The target was the expansin-like CBD domain of rice (Oryza sativa subsp. japonica) Expansin-A10: FFLTVLISNVGGAGDVRSVKIKGTESGWLSMGRNWGQIWHINSDFRGQPLSFELTSSDGKTLTNYNVVPKEWDFGKTYTG

The starting antibody Fv, with heavy (HC) and light (LC) chains each numbered sequentially, was: VH: QVQLVQSGAEVKKPGASVKVSCKAFGYTDDYYLIHWVRQAPGQGLEWVGWINFARGKTNYAQKFQGRVTMTRDTSISTAYMELSRLRSDDTAVYYCAREDHNNFALDIWGQGTMVTVSS VL: DIQMTQSPSSVSASVGDRVTIACRASESISNFLNWYQQRPGKAPQLLIYAASNLDSGVPSRFSGSGSGTDFTLTINSLQPEDFATYYCQQGLSPPYTFGGGTKLEIK

In silico complex, binder last:
Amino acid sequence: FFLTVLISNVGGAGDVRSVKIKGTESGWLSMGRNWGQIWHINSDFRGQPLSFELTSSDGKTLTNYNVVPKEWDFGKTYTG
Amino acid sequence: QVQLVQSGAEVKKPGASVKVSCKAFGYTDDYYLIHWVRQAPGQGLEWVGWINFARGKTNYAQKFQGRVTMTRDTSISTAYMELSRLRSDDTAVYYCAREDHNNFALDIWGQGTMVTVSS
Amino acid sequence: DIQMTQSPSSVSASVGDRVTIACRASESISNFLNWYQQRPGKAPQLLIYAASNLDSGVPSRFSGSGSGTDFTLTINSLQPEDFATYYCQQGLSPPYTFGGGTKLEIK
Repeated sequence: FFLTVLISNVGGAGDVRSVKIKGTESGWLSMGRNWGQIWHINSDFRGQPLSFELTSSDGKTLTNYNVVPKEWDFGKTYTG
Repeated sequence: QVQLVQSGAEVKKPGASVKVSCKAFGYTDDYYLIHWVRQAPGQGLEWVGWINFARGKTNYAQKFQGRVTMTRDTSISTAYMELSRLRSDDTAVYYCAREDHNNFALDIWGQGTMVTVSS
Repeated sequence: DIQMTQSPSSVSASVGDRVTIACRASESISNFLNWYQQRPGKAPQLLIYAASNLDSGVPSRFSGSGSGTDFTLTINSLQPEDFATYYCQQGLSPPYTFGGGTKLEIK
């Protein structure tokens, strides 16, 4: 399984340098960067509420707990 | 109010098995992890594993692989930990604890179950 | 496995003192560090999650700081009810290992 997310509205280009994702069947997993603010992971997160940790280029972190509900679907936008 | 209530103390001989229960009260959904943590007398906390209560998926510390089985019964809101081939160094208090999606920490703990293994 | 090293193993302090407890992870755990208090004969209780966030009902004299590998728990103005053992725990990935604990004795 493969999940890709677009991270937007984080203030400034290239500001996010790392993304971690957590559902309810794993710990925090690092996502890979495709390009820009498009991030991916080869794991199945379907049916799980999702949380993200974003780390900016200056080392500050922002954690969005439970920002995506378990009923999420591909192609939808969710805000934290 | 969320509470975790565990089964009573157990005394076992080496080589036996023990099954500890952890019943949840006041839960409103099934998207949480139940962790098991043990503490030998006078010692620190040791993580045993977790079970995803809704989906039944488990994760065990390598030390317990092959000896621990975690299960749950969603109809009575109860999680179980079974430890087999007991030895004297398994003597400990066994806690169940909830990892909630809002803090990803162990925010609610059961009262603990003393398991004593003596020959 | 991520090793959690906690220091000191014990400390004696007086009511009103400031006490600092250190926790070091063997690799970066971002800010996924939890602190627990365990009073004698009781189950542990969550104090701090994500390095610095106080759990509901925890007195403001408790604070946590740090990120990466080095973390601290601080108790400002120690109270008699703070007699307990304190544990750090990494919350990044299984196995969710604990530090060895710090026993706080109040004199």

All structures and binding effects described here were computed, not measured.

The first candidate changed HC Ala54 to Glu, LC Phe32 to His and LC Leu92 to Tyr, and predicted affinity rose. HC Glu54 formed a new salt bridge with target Lys70. LC His32 still lay against target Trp28 but added hydrogen bonds to it and Glu53. LC Tyr92 kept leucine's contacts while gaining a hydrogen bond to target Lys20 and packing against Trp28. Rings bearing polar groups plausibly suited this partly aromatic, partly charged patch. This became the template for further changes.

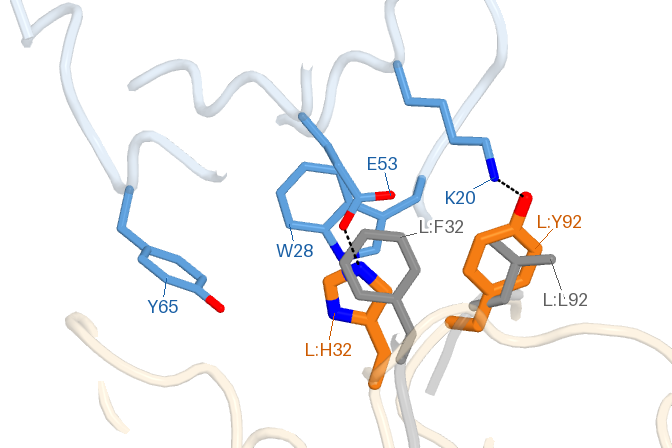
LC Phe32 to His and Leu92 to Tyr (old gray, new orange) beside target Lys20, Trp28 and Glu53 (blue). Each close-up shows one of several predicted models, with close polar atoms joined by dashes; some don't hold up in repeat predictions, and the text doesn't count them.

Changing LC Asn31 to Ile, Asp55 to Glu and Gly91 to Asn was predicted to boost binding slightly. LC Ile31 grazed target Thr63 and Tyr65 as well as Glu53, while the other positions remained marginal or out of contact. No firm interaction explained the gain, but all three changes entered the template.

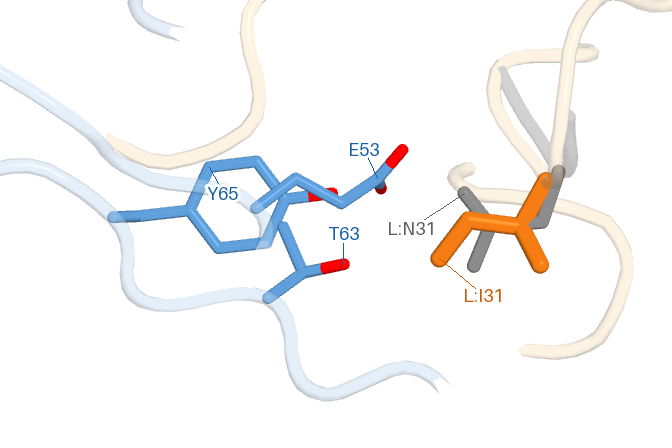
LC Asn31 to Ile near target Glu53, Thr63 and Tyr65.

With HC His101 to Tyr, HC Asn103 to Pro and LC Ser93 to Asn, predicted affinity held steady. The proline gained contact with target Tyr65, and the new asparagine bonded to the Trp28 backbone. Losses elsewhere, including the salt bridge from HC Lys57 to target Glu25, may have offset these gains. The template stood.

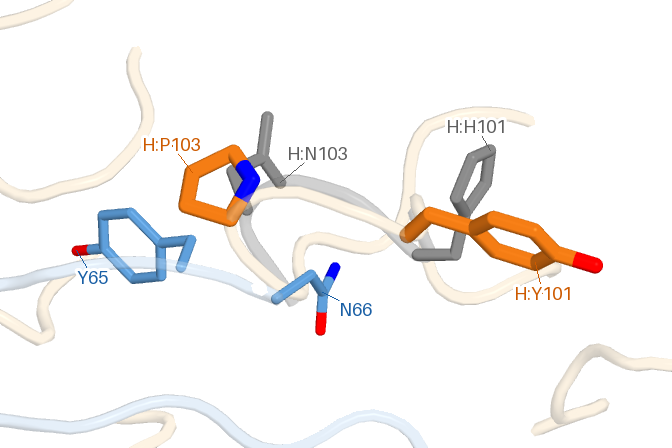
HC His101 to Tyr and Asn103 to Pro near target Tyr65 and Asn66.

The same three changes plus HC Phe53 to Pro were predicted to diminish binding. Neither residue at HC 53 held a target contact, yet this change alone distinguished the two candidates. Proline may have strained the CDR-H2 loop or removed internal support.

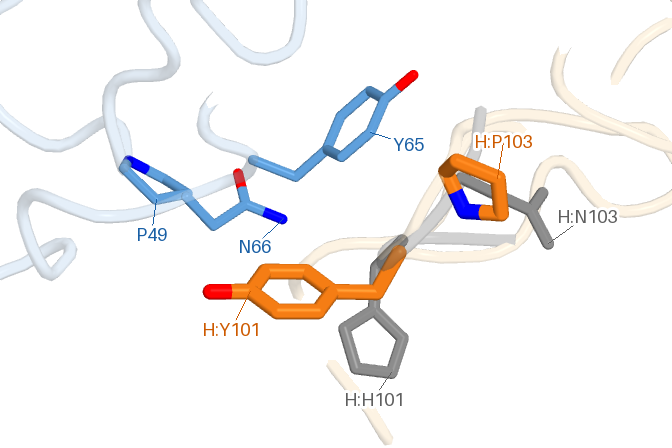
HC His101 to Tyr and Asn103 to Pro near target Pro49, Tyr65 and Asn66.

After HC Tyr31 to Asp, HC His101 to Gly, LC His32 to Phe and LC Tyr92 to Leu, predicted affinity fell. The aspartate gained contact with target Thr24, and glycine preserved the backbone bond to Asn66. The LC reversions gave up side-chain hydrogen bonds to target Lys20, Trp28 and Glu53, a likely cost.

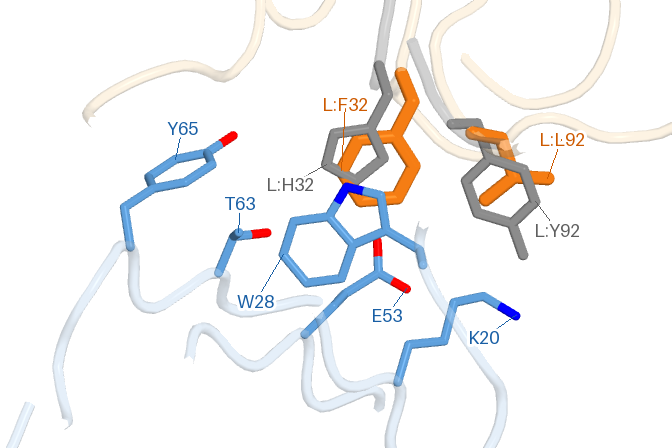
LC Tyr92 to Leu and His32 to Phe near target Lys20, Trp28 and Glu53.

HC Leu33 to Ser, HC Asn52 to Arg and LC Ser30 to Arg were predicted to diminish binding sharply. The arginines made salt bridges with target Glu25 and Glu53, where hydrogen bonds had been. However, serine lost leucine's packing against target Thr24, and the salt bridges of HC Glu54 and Lys57 disappeared. The new charge pairs apparently could not compensate.

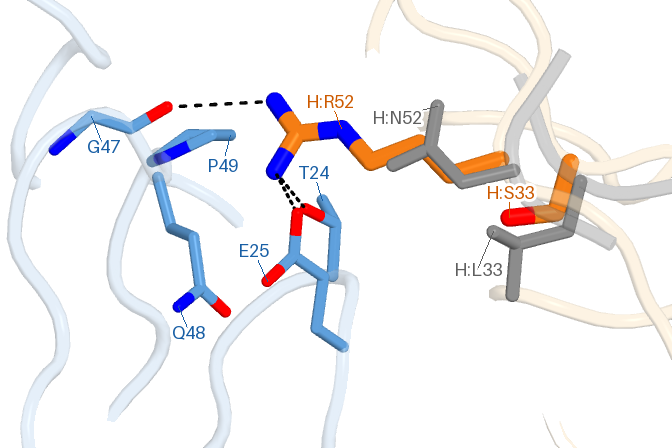
HC Asn52 to Arg and Leu33 to Ser near target Thr24, Glu25 and Gly47.

The next candidate carried HC Tyr31 to Gln, Leu33 to Lys and Lys57 to Asn, and its predicted affinity fell steeply. HC Lys33 replaced a hydrophobic contact with a positive charge near target Lys22, probably causing repulsion. HC Asn57 reduced a salt bridge with target Glu25 to a hydrogen bond. The glutamine reached target Lys70, but HC Glu54 lost its bridge there.

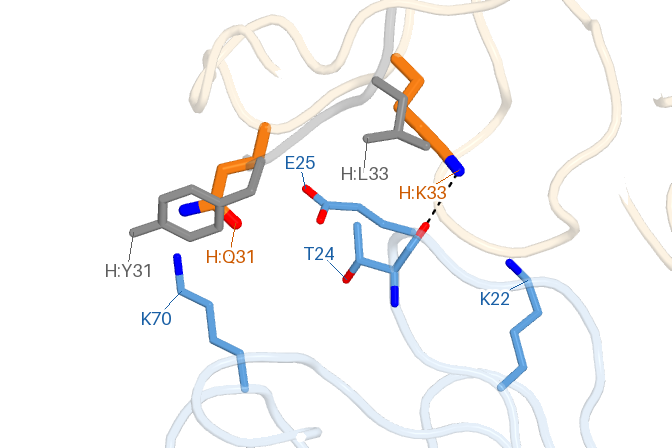
HC Leu33 to Lys and Tyr31 to Gln near target Lys22, Thr24 and Lys70.

Combining HC Tyr31 to Asp, LC His32 to Phe and LC Ser93 to Asp lowered predicted affinity. HC Asp31 gained a salt bridge with target Lys70, and LC 93 stayed peripheral. Phenylalanine packed more broadly than histidine but could not hydrogen-bond to target Trp28 or Glu53, suggesting that polarity mattered more here than coverage.

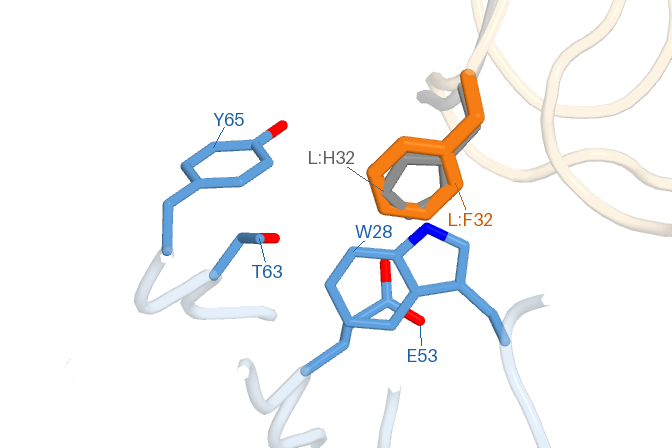
LC His32 to Phe near target Trp28, Glu53, Thr63 and Tyr65.

LC His32 to Phe, Tyr92 to Leu and Ser93 to Lys together were predicted to diminish binding. The lysine, like serine, only brushed target Gly27. Histidine's hydrogen bonds and tyrosine's hold on target Lys20 were lost, again pointing to the polar rings.

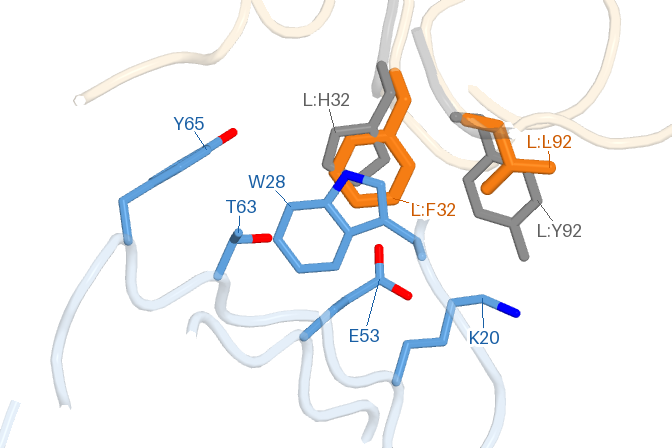
LC His32 to Phe and Tyr92 to Leu near target Lys20, Trp28 and Glu53.

When HC Tyr31 to Asp accompanied HC Arg55 to Trp and LC Ala50 to Met, predicted affinity fell. The aspartate paired with target Lys70, and methionine settled against Tyr65. Neutral tryptophan, however, forfeited arginine's salt bridge and packing with target Glu25, which probably outweighed both gains.

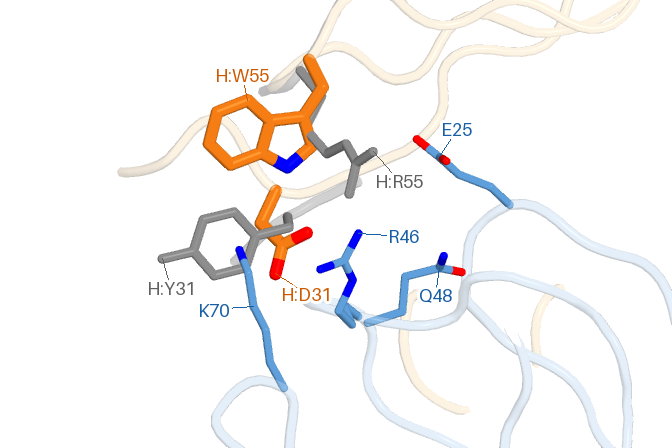
HC Arg55 to Trp and Tyr31 to Asp near target Glu25 and Lys70.

HC Asp30 to Thr, HC Tyr31 to Asp and LC Ser93 to Asn left predicted affinity essentially unchanged. HC 30 made no lasting contact either way. The new aspartate bridged to target Lys70 and the asparagine bonded to the Trp28 backbone, while LC His32 shifted a hydrogen bond from target Trp28 to Tyr65. The added contacts brought no evident benefit, and the template was kept.

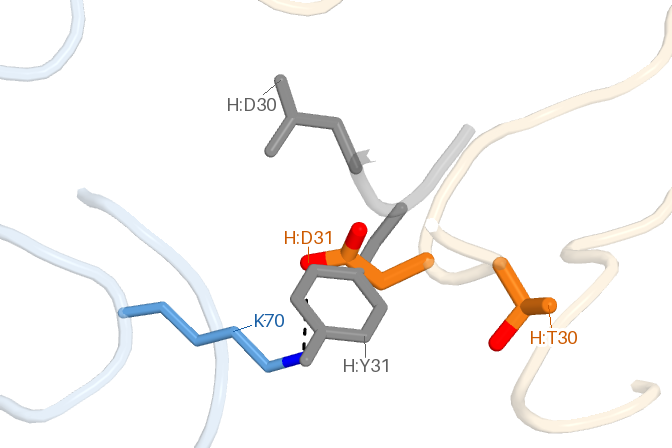
HC Tyr31 to Asp and Asp30 to Thr near target Lys70.

With HC Leu33 to Tyr, LC His32 to Phe and LC Tyr96 to Ser, predicted affinity fell drastically. In the template these positions had met target Thr24, engaged Trp28 and Glu53, and skimmed Ser26 and Gly27, respectively. The new complex could not be modelled reliably, so its contacts offered no explanation.

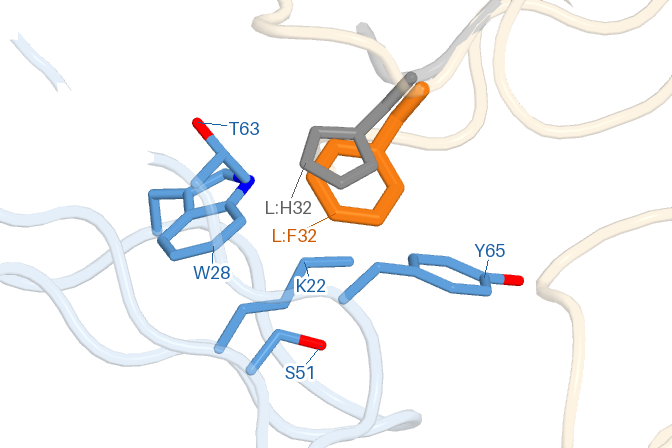
LC His32 to Phe near target Trp28 and Tyr65, with the old binder laid onto the new pose.

A candidate with HC Tyr31 to Gln, HC Asn102 to Phe and LC Asn91 to Trp showed a fall in predicted affinity. Both large rings stayed at the fringe, like the asparagines before them, adding bulk with little contact. The glutamine reached target Thr24 and Lys70, but HC Glu54 lost its salt bridge, possibly contributing to the decline.

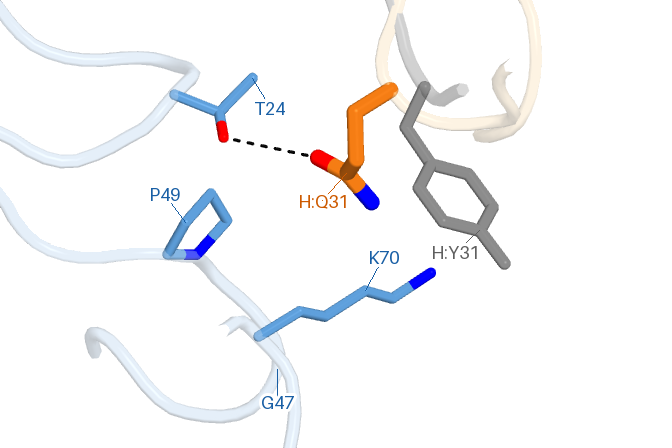
HC Tyr31 to Gln near target Thr24 and Lys70.

HC Phe104 to Tyr, LC His32 to Ile and LC Ala50 to Ile were predicted to diminish binding greatly. The phenylalanine had rested against target Lys22 and Tyr65, the histidine had bonded to Trp28 and Glu53, and the alanine had grazed Tyr65. This candidate's placement was too uncertain to reveal which change did the damage.

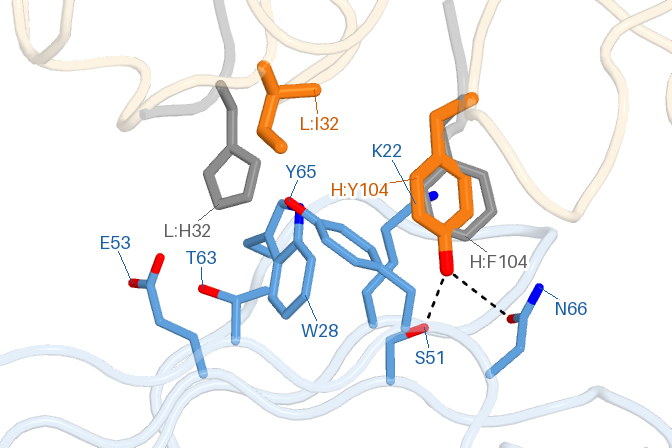
HC Phe104 to Tyr and LC His32 to Ile near target Lys22, Trp28, Glu53 and Tyr65.

Changing HC Tyr31 to Asp, Leu33 to His and Arg55 to Tyr brought a large fall in predicted affinity. Histidine kept contact with target Thr24 and bonded to its backbone, but the aspartate made only glancing contacts. Target Glu25 lost both its salt bridge with HC 55 and its hydrogen bond with HC Asn52, a plausible cause.

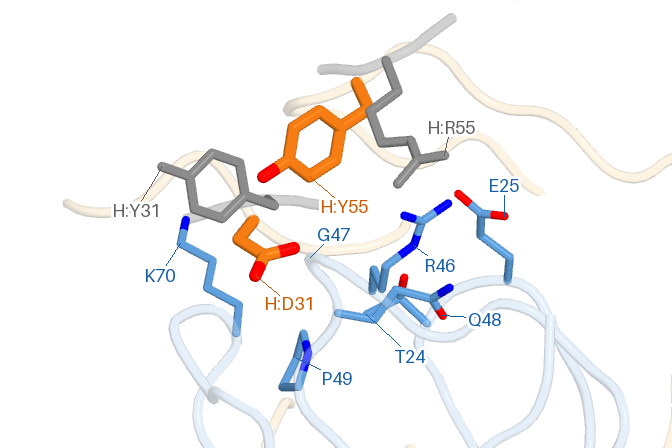
HC Arg55 to Tyr and Tyr31 to Asp near target Thr24, Glu25 and Lys70.

For HC Tyr31 to Asp, Asn52 to Ser and Asn102 to Asp with LC Tyr92 to Asp, predicted affinity probably fell. The serine still bonded to target Glu25, HC Asp31 paired with target Lys70, and HC 102 remained marginal. LC Asp92 gained a salt bridge with target Lys20 but lost the ring's packing against Lys20 and Trp28, perhaps a poor exchange.

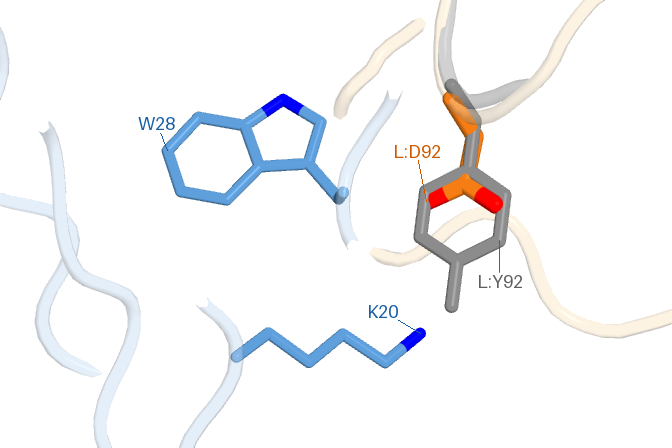
LC Tyr92 to Asp near target Lys20 and Trp28.

HC His101 to Tyr, Asn102 to Gly and Asn103 to Pro with LC Ser93 to Asn were predicted to boost binding. The tyrosine added packing against target Pro49 and Asn66, the proline met Tyr65, and the asparagine bonded to the Trp28 backbone. HC Tyr31 also engaged target Thr24 and Gly47, although HC Lys57 lost its salt bridge. Without the glycine, these changes had been neutral. Since it scarcely touched the target, its flexibility may have helped CDR-H3 accommodate the neighbouring proline. All four changes entered the template.

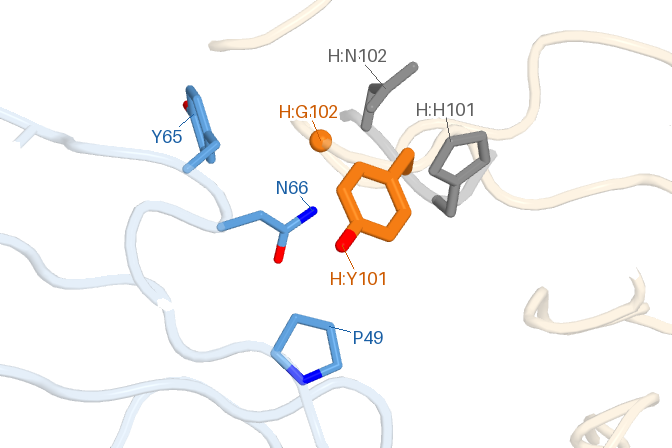
HC His101 to Tyr and Asn102 to Gly near target Pro49, Tyr65 and Asn66.

On this template, HC Tyr31 to Ser, HC Tyr101 to Phe and LC His32 to Phe made predicted affinity fall sharply. Serine offered only a hydrogen bond to target Lys70, where tyrosine had spanned Thr24, Gly47, Pro49 and Lys70. HC Phe101 lost packing against target Pro49 and Asn66, LC Phe32 lost the bond to target Glu53, and HC Arg55 left target Glu25. Any of these losses could have contributed.

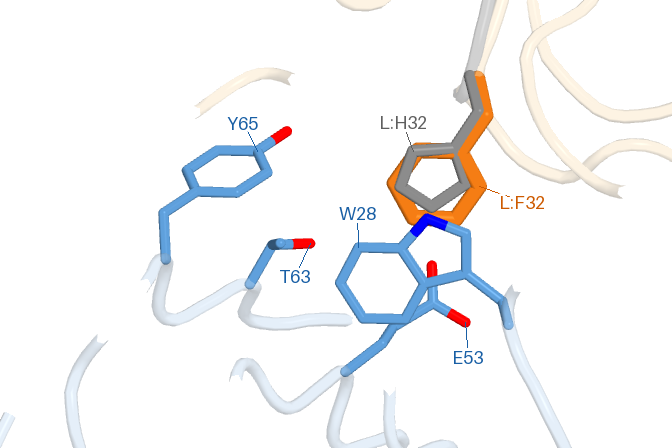
LC His32 to Phe near target Trp28, Glu53 and Thr63.

The best design was therefore the template carrying HC Gly102, with predicted affinity far above the start and an interface modelled with moderate confidence: VH: QVQLVQSGAEVKKPGASVKVSCKAFGYTDDYYLIHWVRQAPGQGLEWVGWINFERGKTNYAQKFQGRVTMTRDTSISTAYMELSRLRSDDTAVYYCAREDYGPFALDIWGQGTMVTVSS VL: DIQMTQSPSSVSASVGDRVTIACRASESISIHLNWYQQRPGKAPQLLIYAASNLESGVPSRFSGSGSGTDFTLTINSLQPEDFATYYCQQNYNPPYTFGGGTKLEIK

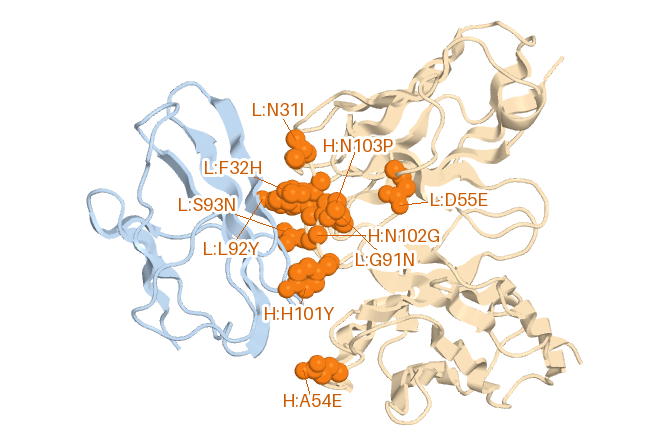
The final complex, with target pale blue, binder pale orange and side chains differing from the start as orange spheres.

The predictions favored polar rings against target Lys20, Trp28 and Glu53, supplied by LC His32 and Tyr92, with supporting hydrogen bonds from LC Ser30 and Asn93. They favored complementary charges, with HC Arg55 at target Glu25, aided by HC Trp50, Asn52 and Lys57, and HC Glu54 at target Lys70. Aromatic HC Tyr31 and aliphatic Leu33 covered target Thr24, while HC Tyr101, Pro103 and Phe104 supplied rings along target Pro49, Tyr65 and Asn66, with flexible glycine preferred at HC 102. Because changes came in groups, most individual roles remained inferences. The models argued against replacing HC Leu33 or Arg55, removing the polar LC rings, placing proline at HC 53, or trading established packing for new salt bridges.